# Reading mutations in a minibinder against a UPF0102 protein

A tryptophan, the only one in the target sequence, sits in a binding site that spans both strands and helical surface. The target is UPF0102 protein SAMN02910343_01140 from Allisonella histaminiformans, and its partner is a 72-residue minibinder.

Target sequence: MGTTSSGRKGEQLAASYLKRKGYAVIANNYRRTHGEVDIIAKDGETLVFVEVKSRKNRAFGNPMDAVNPVKQKRLQFMARQYMAERELCHVNVRFDIVEILWGDTAKQAVKIHHVKNAF

Starting binder: MSELRRRFGADNIISAEAYADGGGNINLSLKLKDNPDEFSITIDDVEGTEEEIEEAVELFADLVAEMIADQQ

Structure prediction before any mutation:
Amino acid sequence: MGTTSSGRKGEQLAASYLKRKGYAVIANNYRRTHGEVDIIAKDGETLVFVEVKSRKNRAFGNPMDAVNPVKQKRLQFMARQYMAERELCHVNVRFDIVEILWGDTAKQAVKIHHVKNAF
Amino acid sequence: MSELRRRFGADNIISAEAYADGGGNINLSLKLKDNPDEFSITIDDVEGTEEEIEEAVELFADLVAEMIADQQ
């Protein structure tokens, strides 16, 4: 369902991956007027804000670029807003990237790369 | 591996693999008689324990089922 299937499929896959690793996924596609966060999760006691990077790649396996400083600042701002809204204090916070590389349509290949503490 | 056979039917599976390659990756693949696509997933930066492989197989089964459902 939904017309932006590759982007949403990447976010769904990332959420499923994190759940299988034992994270508690709190929110998908968390949005406010100031921006959005793809996934909010907990890894034990640590609150994790996750950026999902998803692309189709002719040279499957090439590494993705780092999250640019504007996106980093946006995610850090959103984390502060989320924590303020929920009156969270003294909580460890982490920012992760989950990279999803999709292969050609005829060969439904997928590569998942999880970068902890990306910034 | 039994999860893939349960989910997709043992008689429907042409080939299935799930293994850790020793280089920090888990590799999974599946080819079914009733689907022209070959499905695969690679999970990087893992230790490759039996538990991680079992978790990867379950993730892979869900992913393949979703991909097949989306083909309709």

All structures and binding effects here are model predictions, and experiments might show something different. Each variant is compared with the parent, the best design so far, and a mutation is carried forward only where stated.

## 1. I14E

What happens when glutamate replaces isoleucine in the binder's first strand?

I14E is predicted to boost binding, and this variant becomes the parent. Neither residue keeps a lasting contact with the target, so the contacts do not explain the gain.

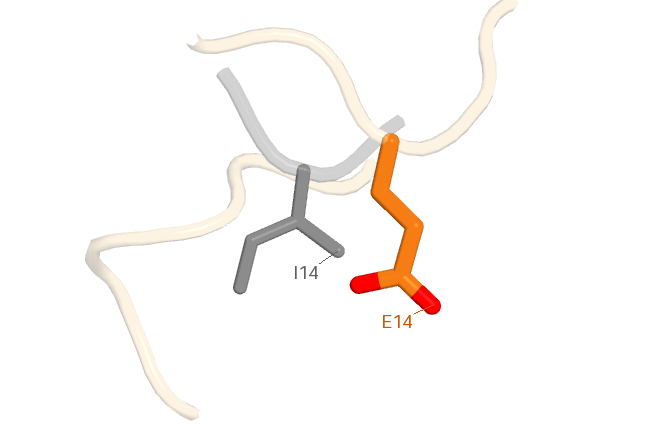
I14E, with the old side chain gray and the new one orange; target residues, blue in close-ups, are too distant to appear here. In every panel, a dashed line is a polar contact in that particular model; the text goes by what most predictions agree on, which may be fewer bonds.

## 2. E38R

How does a charge reversal in the binder's third strand fare?

With E38R, the modelled interface deteriorates. E38 forms a backbone hydrogen bond with target Q108, whereas arginine only grazes that residue. Positive charge may be unwelcome beside this lysine-bearing stretch of the target.

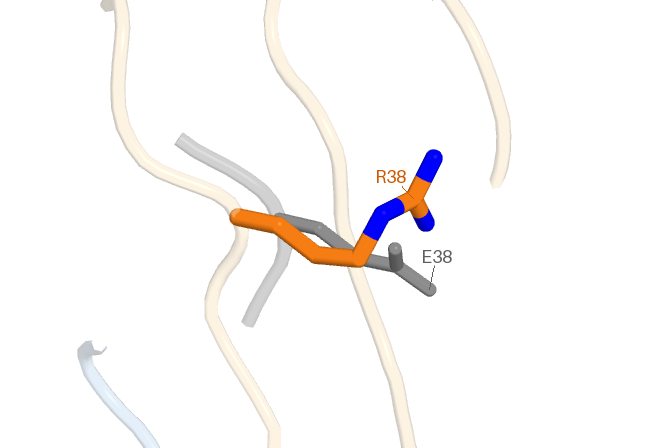
E38R, with no target residue near enough to draw.

## 3. I41H

Can histidine stand in for isoleucine midway along the same strand?

I41H is predicted to diminish binding sharply. Isoleucine rests against target V110 and I112, while the variant has no reliable bound arrangement. A polar ring probably suits these hydrophobic side chains poorly.

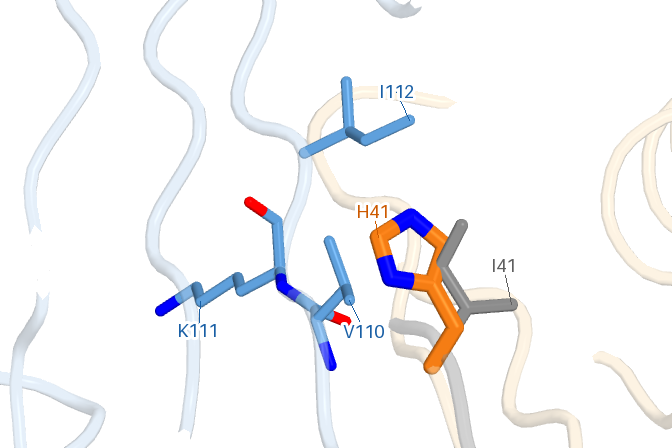
I41H laid onto the parent's pose, with target V110, K111 and I112.

## 4. S40Y

What follows when the neighbouring serine becomes a tyrosine?

The modelled interface deteriorates with S40Y. Backbone hydrogen bonds to target Q108 and V110 persist, and the ring adds packing against target A109. Its bulk may carry a cost that outweighs the extra contact.

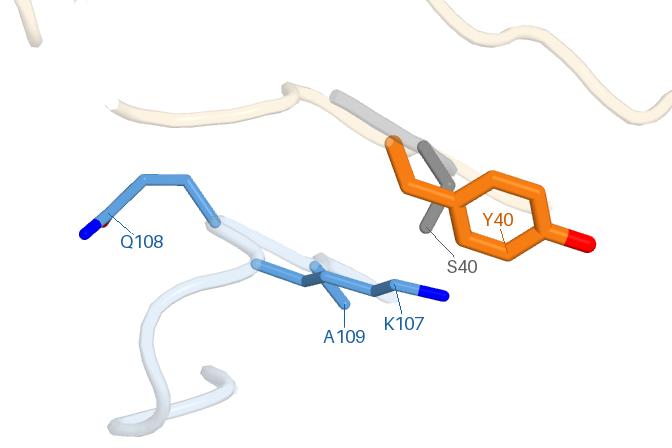
S40Y beside target K107, Q108 and A109.

## 5. F39Q

What does exchanging a third-strand phenylalanine for glutamine do?

F39Q greatly diminishes predicted binding. The parent's ring lies against target Q108, but with glutamine the binder cannot be placed with confidence. The broad nonpolar face may support the interface, the binder's own fold, or both.

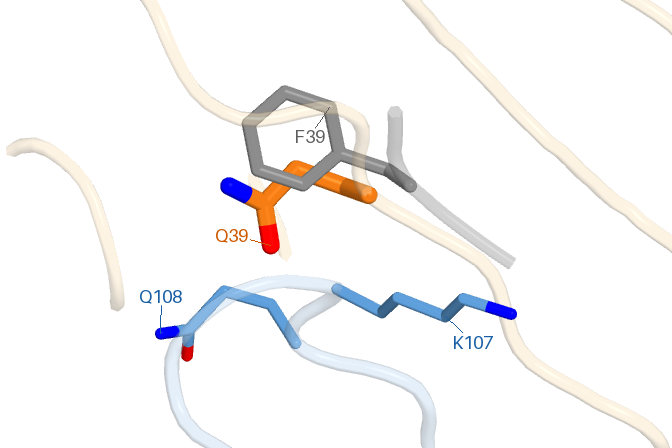
F39Q with target K107 and Q108.

## 6. M67F

How does the binder's second helix respond to an aromatic ring in place of methionine?

M67F is predicted to diminish binding. Methionine nestles against target W102 and Q108. Phenylalanine keeps both and also reaches V110, but binder D37 loses its hydrogen bond to Q108. A rigid ring may fit here less easily than a flexible chain.

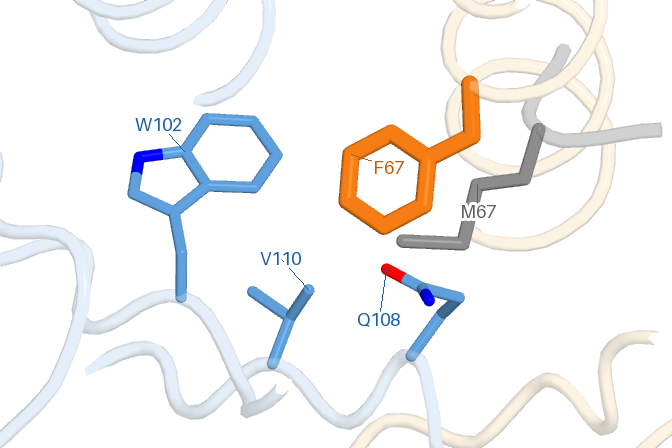
M67F among target W102, Q108 and V110.

## 7. D70Q

What is the effect of a neutral amide replacing aspartate near that helix's end?

The modelled interface deteriorates under D70Q. A salt bridge to target K9 gives way to a hydrogen bond and packing, which suggests that the charge matters. Elsewhere, binder E38 gains contact with target K107, and binder D37 loses its hydrogen bond to target Q108.

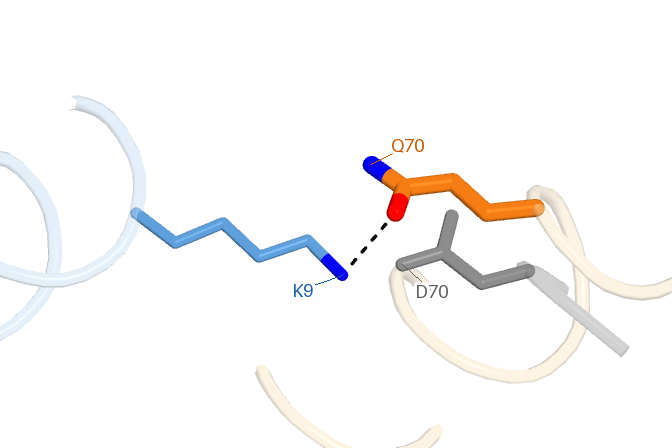
D70Q next to target K9.

## 8. S40V

How does valine, a common strand residue, compare with serine at binder position 40?

S40V diminishes predicted binding. Valine retains serine's backbone bonds and adds packing against target K107 and A109. Binder E38 and L63 gain contact with target K107 and L13, respectively, while binder E55 and L59 lose theirs with R20 and L13. The branched side chain may shift how the binder sits.

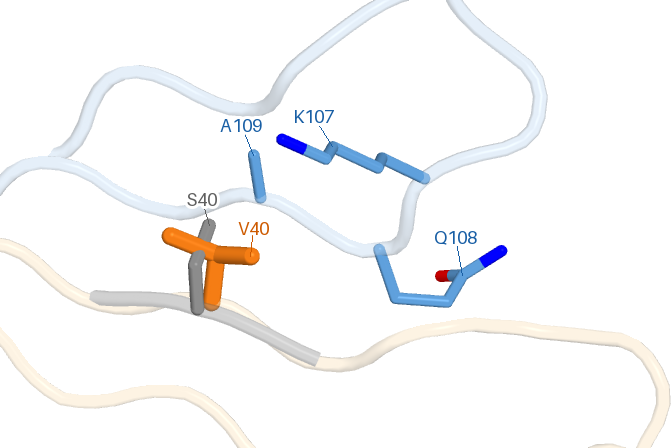
S40V alongside target K107, Q108 and A109.

## 9. S40Q

And what about a long, flexible, polar side chain there?

S40Q is also expected to diminish binding. The backbone bonds survive and glutamine reaches target A109, but binder M67 loses touch with target W102. Aromatic, branched and polar replacements all trail serine, so small size is plausibly its advantage.

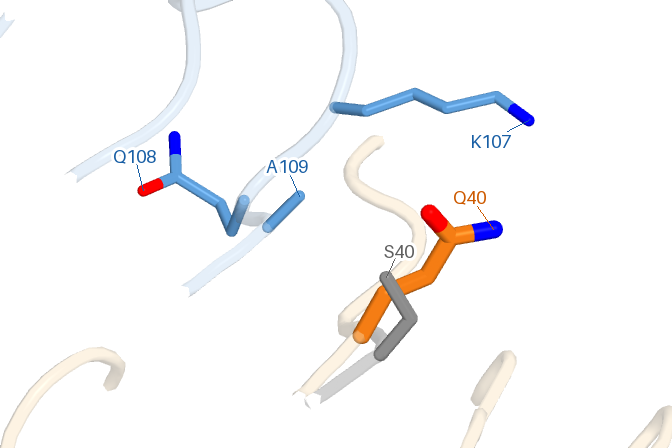
S40Q near target K107, Q108 and A109.

## 10. L59Q

What comes of swapping leucine for glutamine in the middle of the binder's second helix?

With L59Q, the modelled interface deteriorates severely. Leucine fits against L13, S16 and Y17 on the target helix, whereas the variant's placement is uncertain. The likely cause is the cost of burying an amide where a hydrocarbon fits.

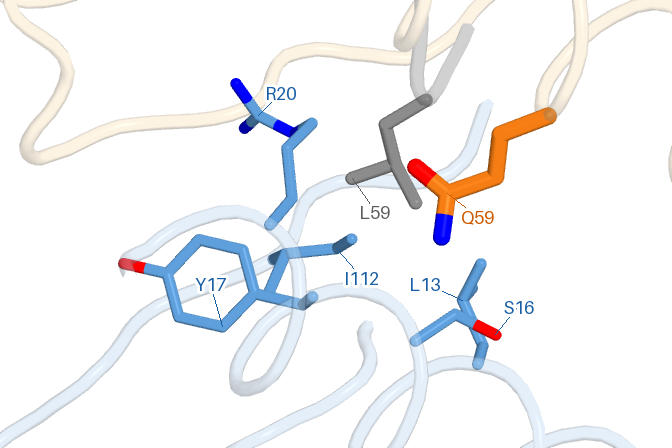
L59Q with target L13, S16, Y17, R20 and I112.

## 11. D44E

Does lengthening a third-strand acidic side chain by one carbon matter?

D44E is predicted to boost binding strongly, and it joins I14E in the parent. Both residues form a backbone hydrogen bond with target I112 and lean on target H113. Glutamate gives up aspartate's packing and salt bridge with target K111, so the contacts leave the gain unexplained.

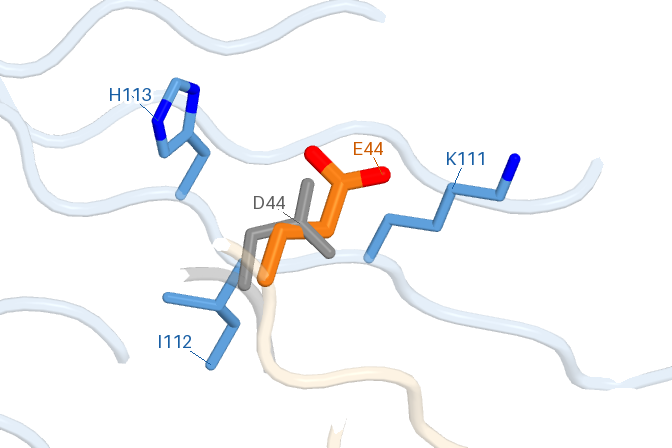
D44E beside target K111, I112 and H113.

## 12. I41L

What if isoleucine at binder position 41 gives way to its isomer, leucine?

The modelled interface improves with I41L, which is carried forward. Leucine still meets target V110 and I112, and binder L63 picks up a contact with target L13 that comes and goes between models. Moving the branch point may let the hydrophobic surfaces settle together more comfortably.

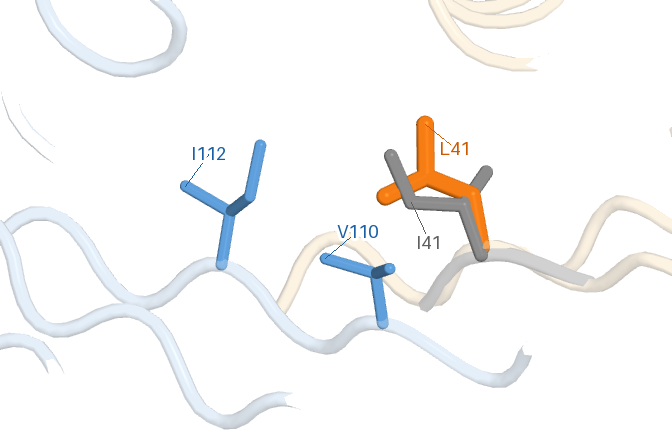
I41L against target V110 and I112.

## 13. E66S

How does trimming a second-helix glutamate to serine play out?

E66S leaves predicted binding about the same, and the parent stays. Neither side chain engages the target consistently, which probably explains the indifference.

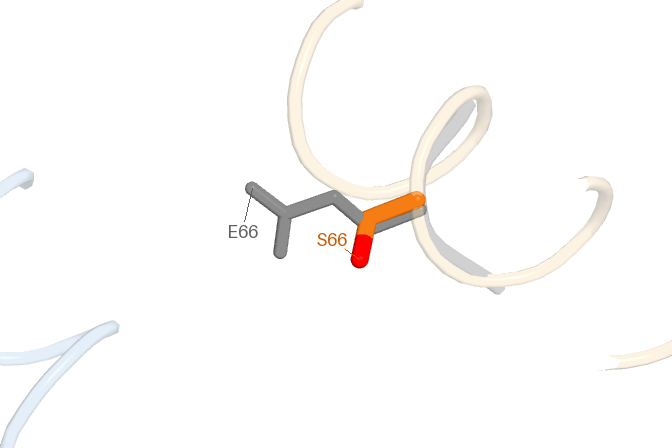
E66S, with no target residue within drawing range.

## 14. L41N

Can asparagine, roughly leucine's shape, take its place at binder position 41?

L41N is predicted to diminish binding drastically. Leucine covers target V110 and I112, but asparagine yields no dependable model of the complex. Taken with the histidine, isoleucine and leucine results, this points to a need for a nonpolar side chain.

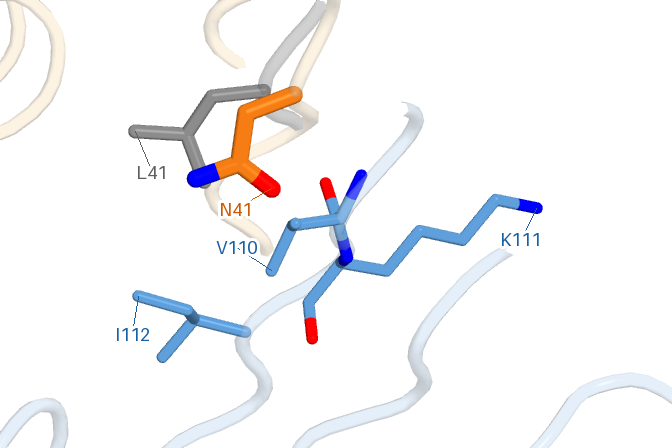
L41N laid onto the parent's pose, with target V110, K111 and I112.

## 15. E55A

What results from cutting a glutamate earlier in the second helix back to alanine?

Predicted binding is essentially unchanged by E55A, which is not kept. Glutamate touches target R20 and K21, while alanine reaches only R20, and binder E52 loses its salt bridge with K21. These K21 contacts appear to contribute little overall.

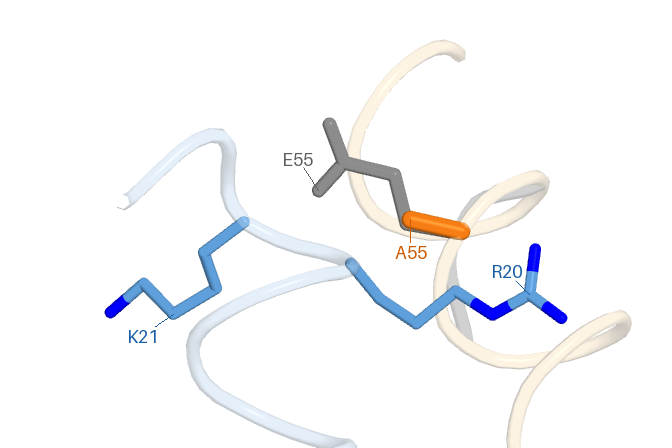
E55A near target R20 and K21.

## 16. E38V

How does uncharged valine fare at binder position 38?

The modelled interface holds about level with E38V, so the parent is retained. In this parent E38 only brushes target Q108. Valine restores the backbone hydrogen bond, and binder D45 gains a hydrogen bond to target H113. Since glutamate seems dispensable, the E38R penalty probably arises from arginine itself.

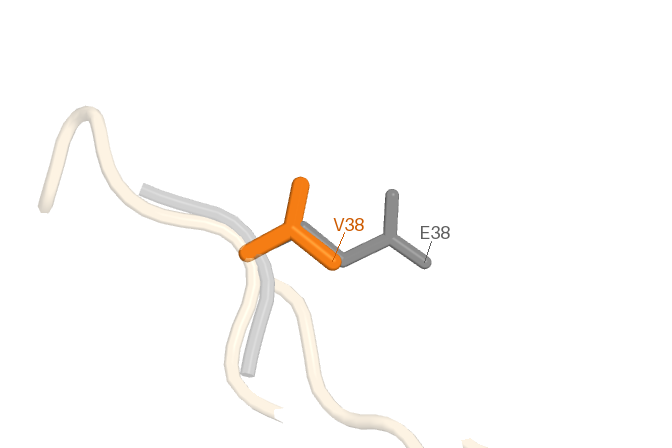
E38V, with no target residue close enough to show.

## The best design and what the target wants

The best design comes from variant 12 and carries I14E/I41L/D44E. It is predicted to bind far better than the start, and its interface is modelled with confidence.

Final binder: MSELRRRFGADNIESAEAYADGGGNINLSLKLKDNPDEFSLTIEDVEGTEEEIEEAVELFADLVAEMIADQQ

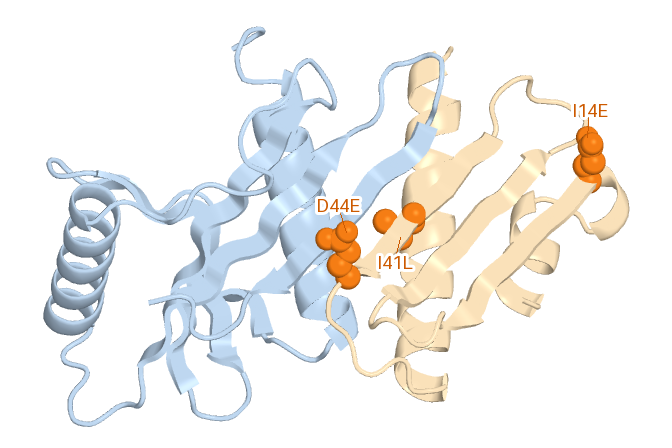
The whole final complex, with the target pale blue, the binder pale orange and the side chains that differ from the start as orange spheres.

The predictions favor a binder strand that pairs with the target's, with the backbones of S40, T42 and E44 bonding along target Q108, V110 and I112. On that binder strand they prefer phenylalanine to glutamine at 39, a small serine at 40, and an aliphatic residue at 41, with leucine the best of those tried. Glutamate is favored at 44 and, away from the interface, at 14, for reasons the contacts do not reveal.

On the binder's second helix, they favor hydrophobic L59 against target L13 and Y17, flexible M67 against target W102, and negatively charged D70 opposite target K9. Binder E58 and D62 also form salt bridges with target R20, though no variant tests them.

The changes most strongly disfavored are polar replacements at binder positions 39, 41 and 59. Larger residues at 40, arginine at 38, phenylalanine at 67 and glutamine at 70 are also predicted to diminish binding, even where they add contacts.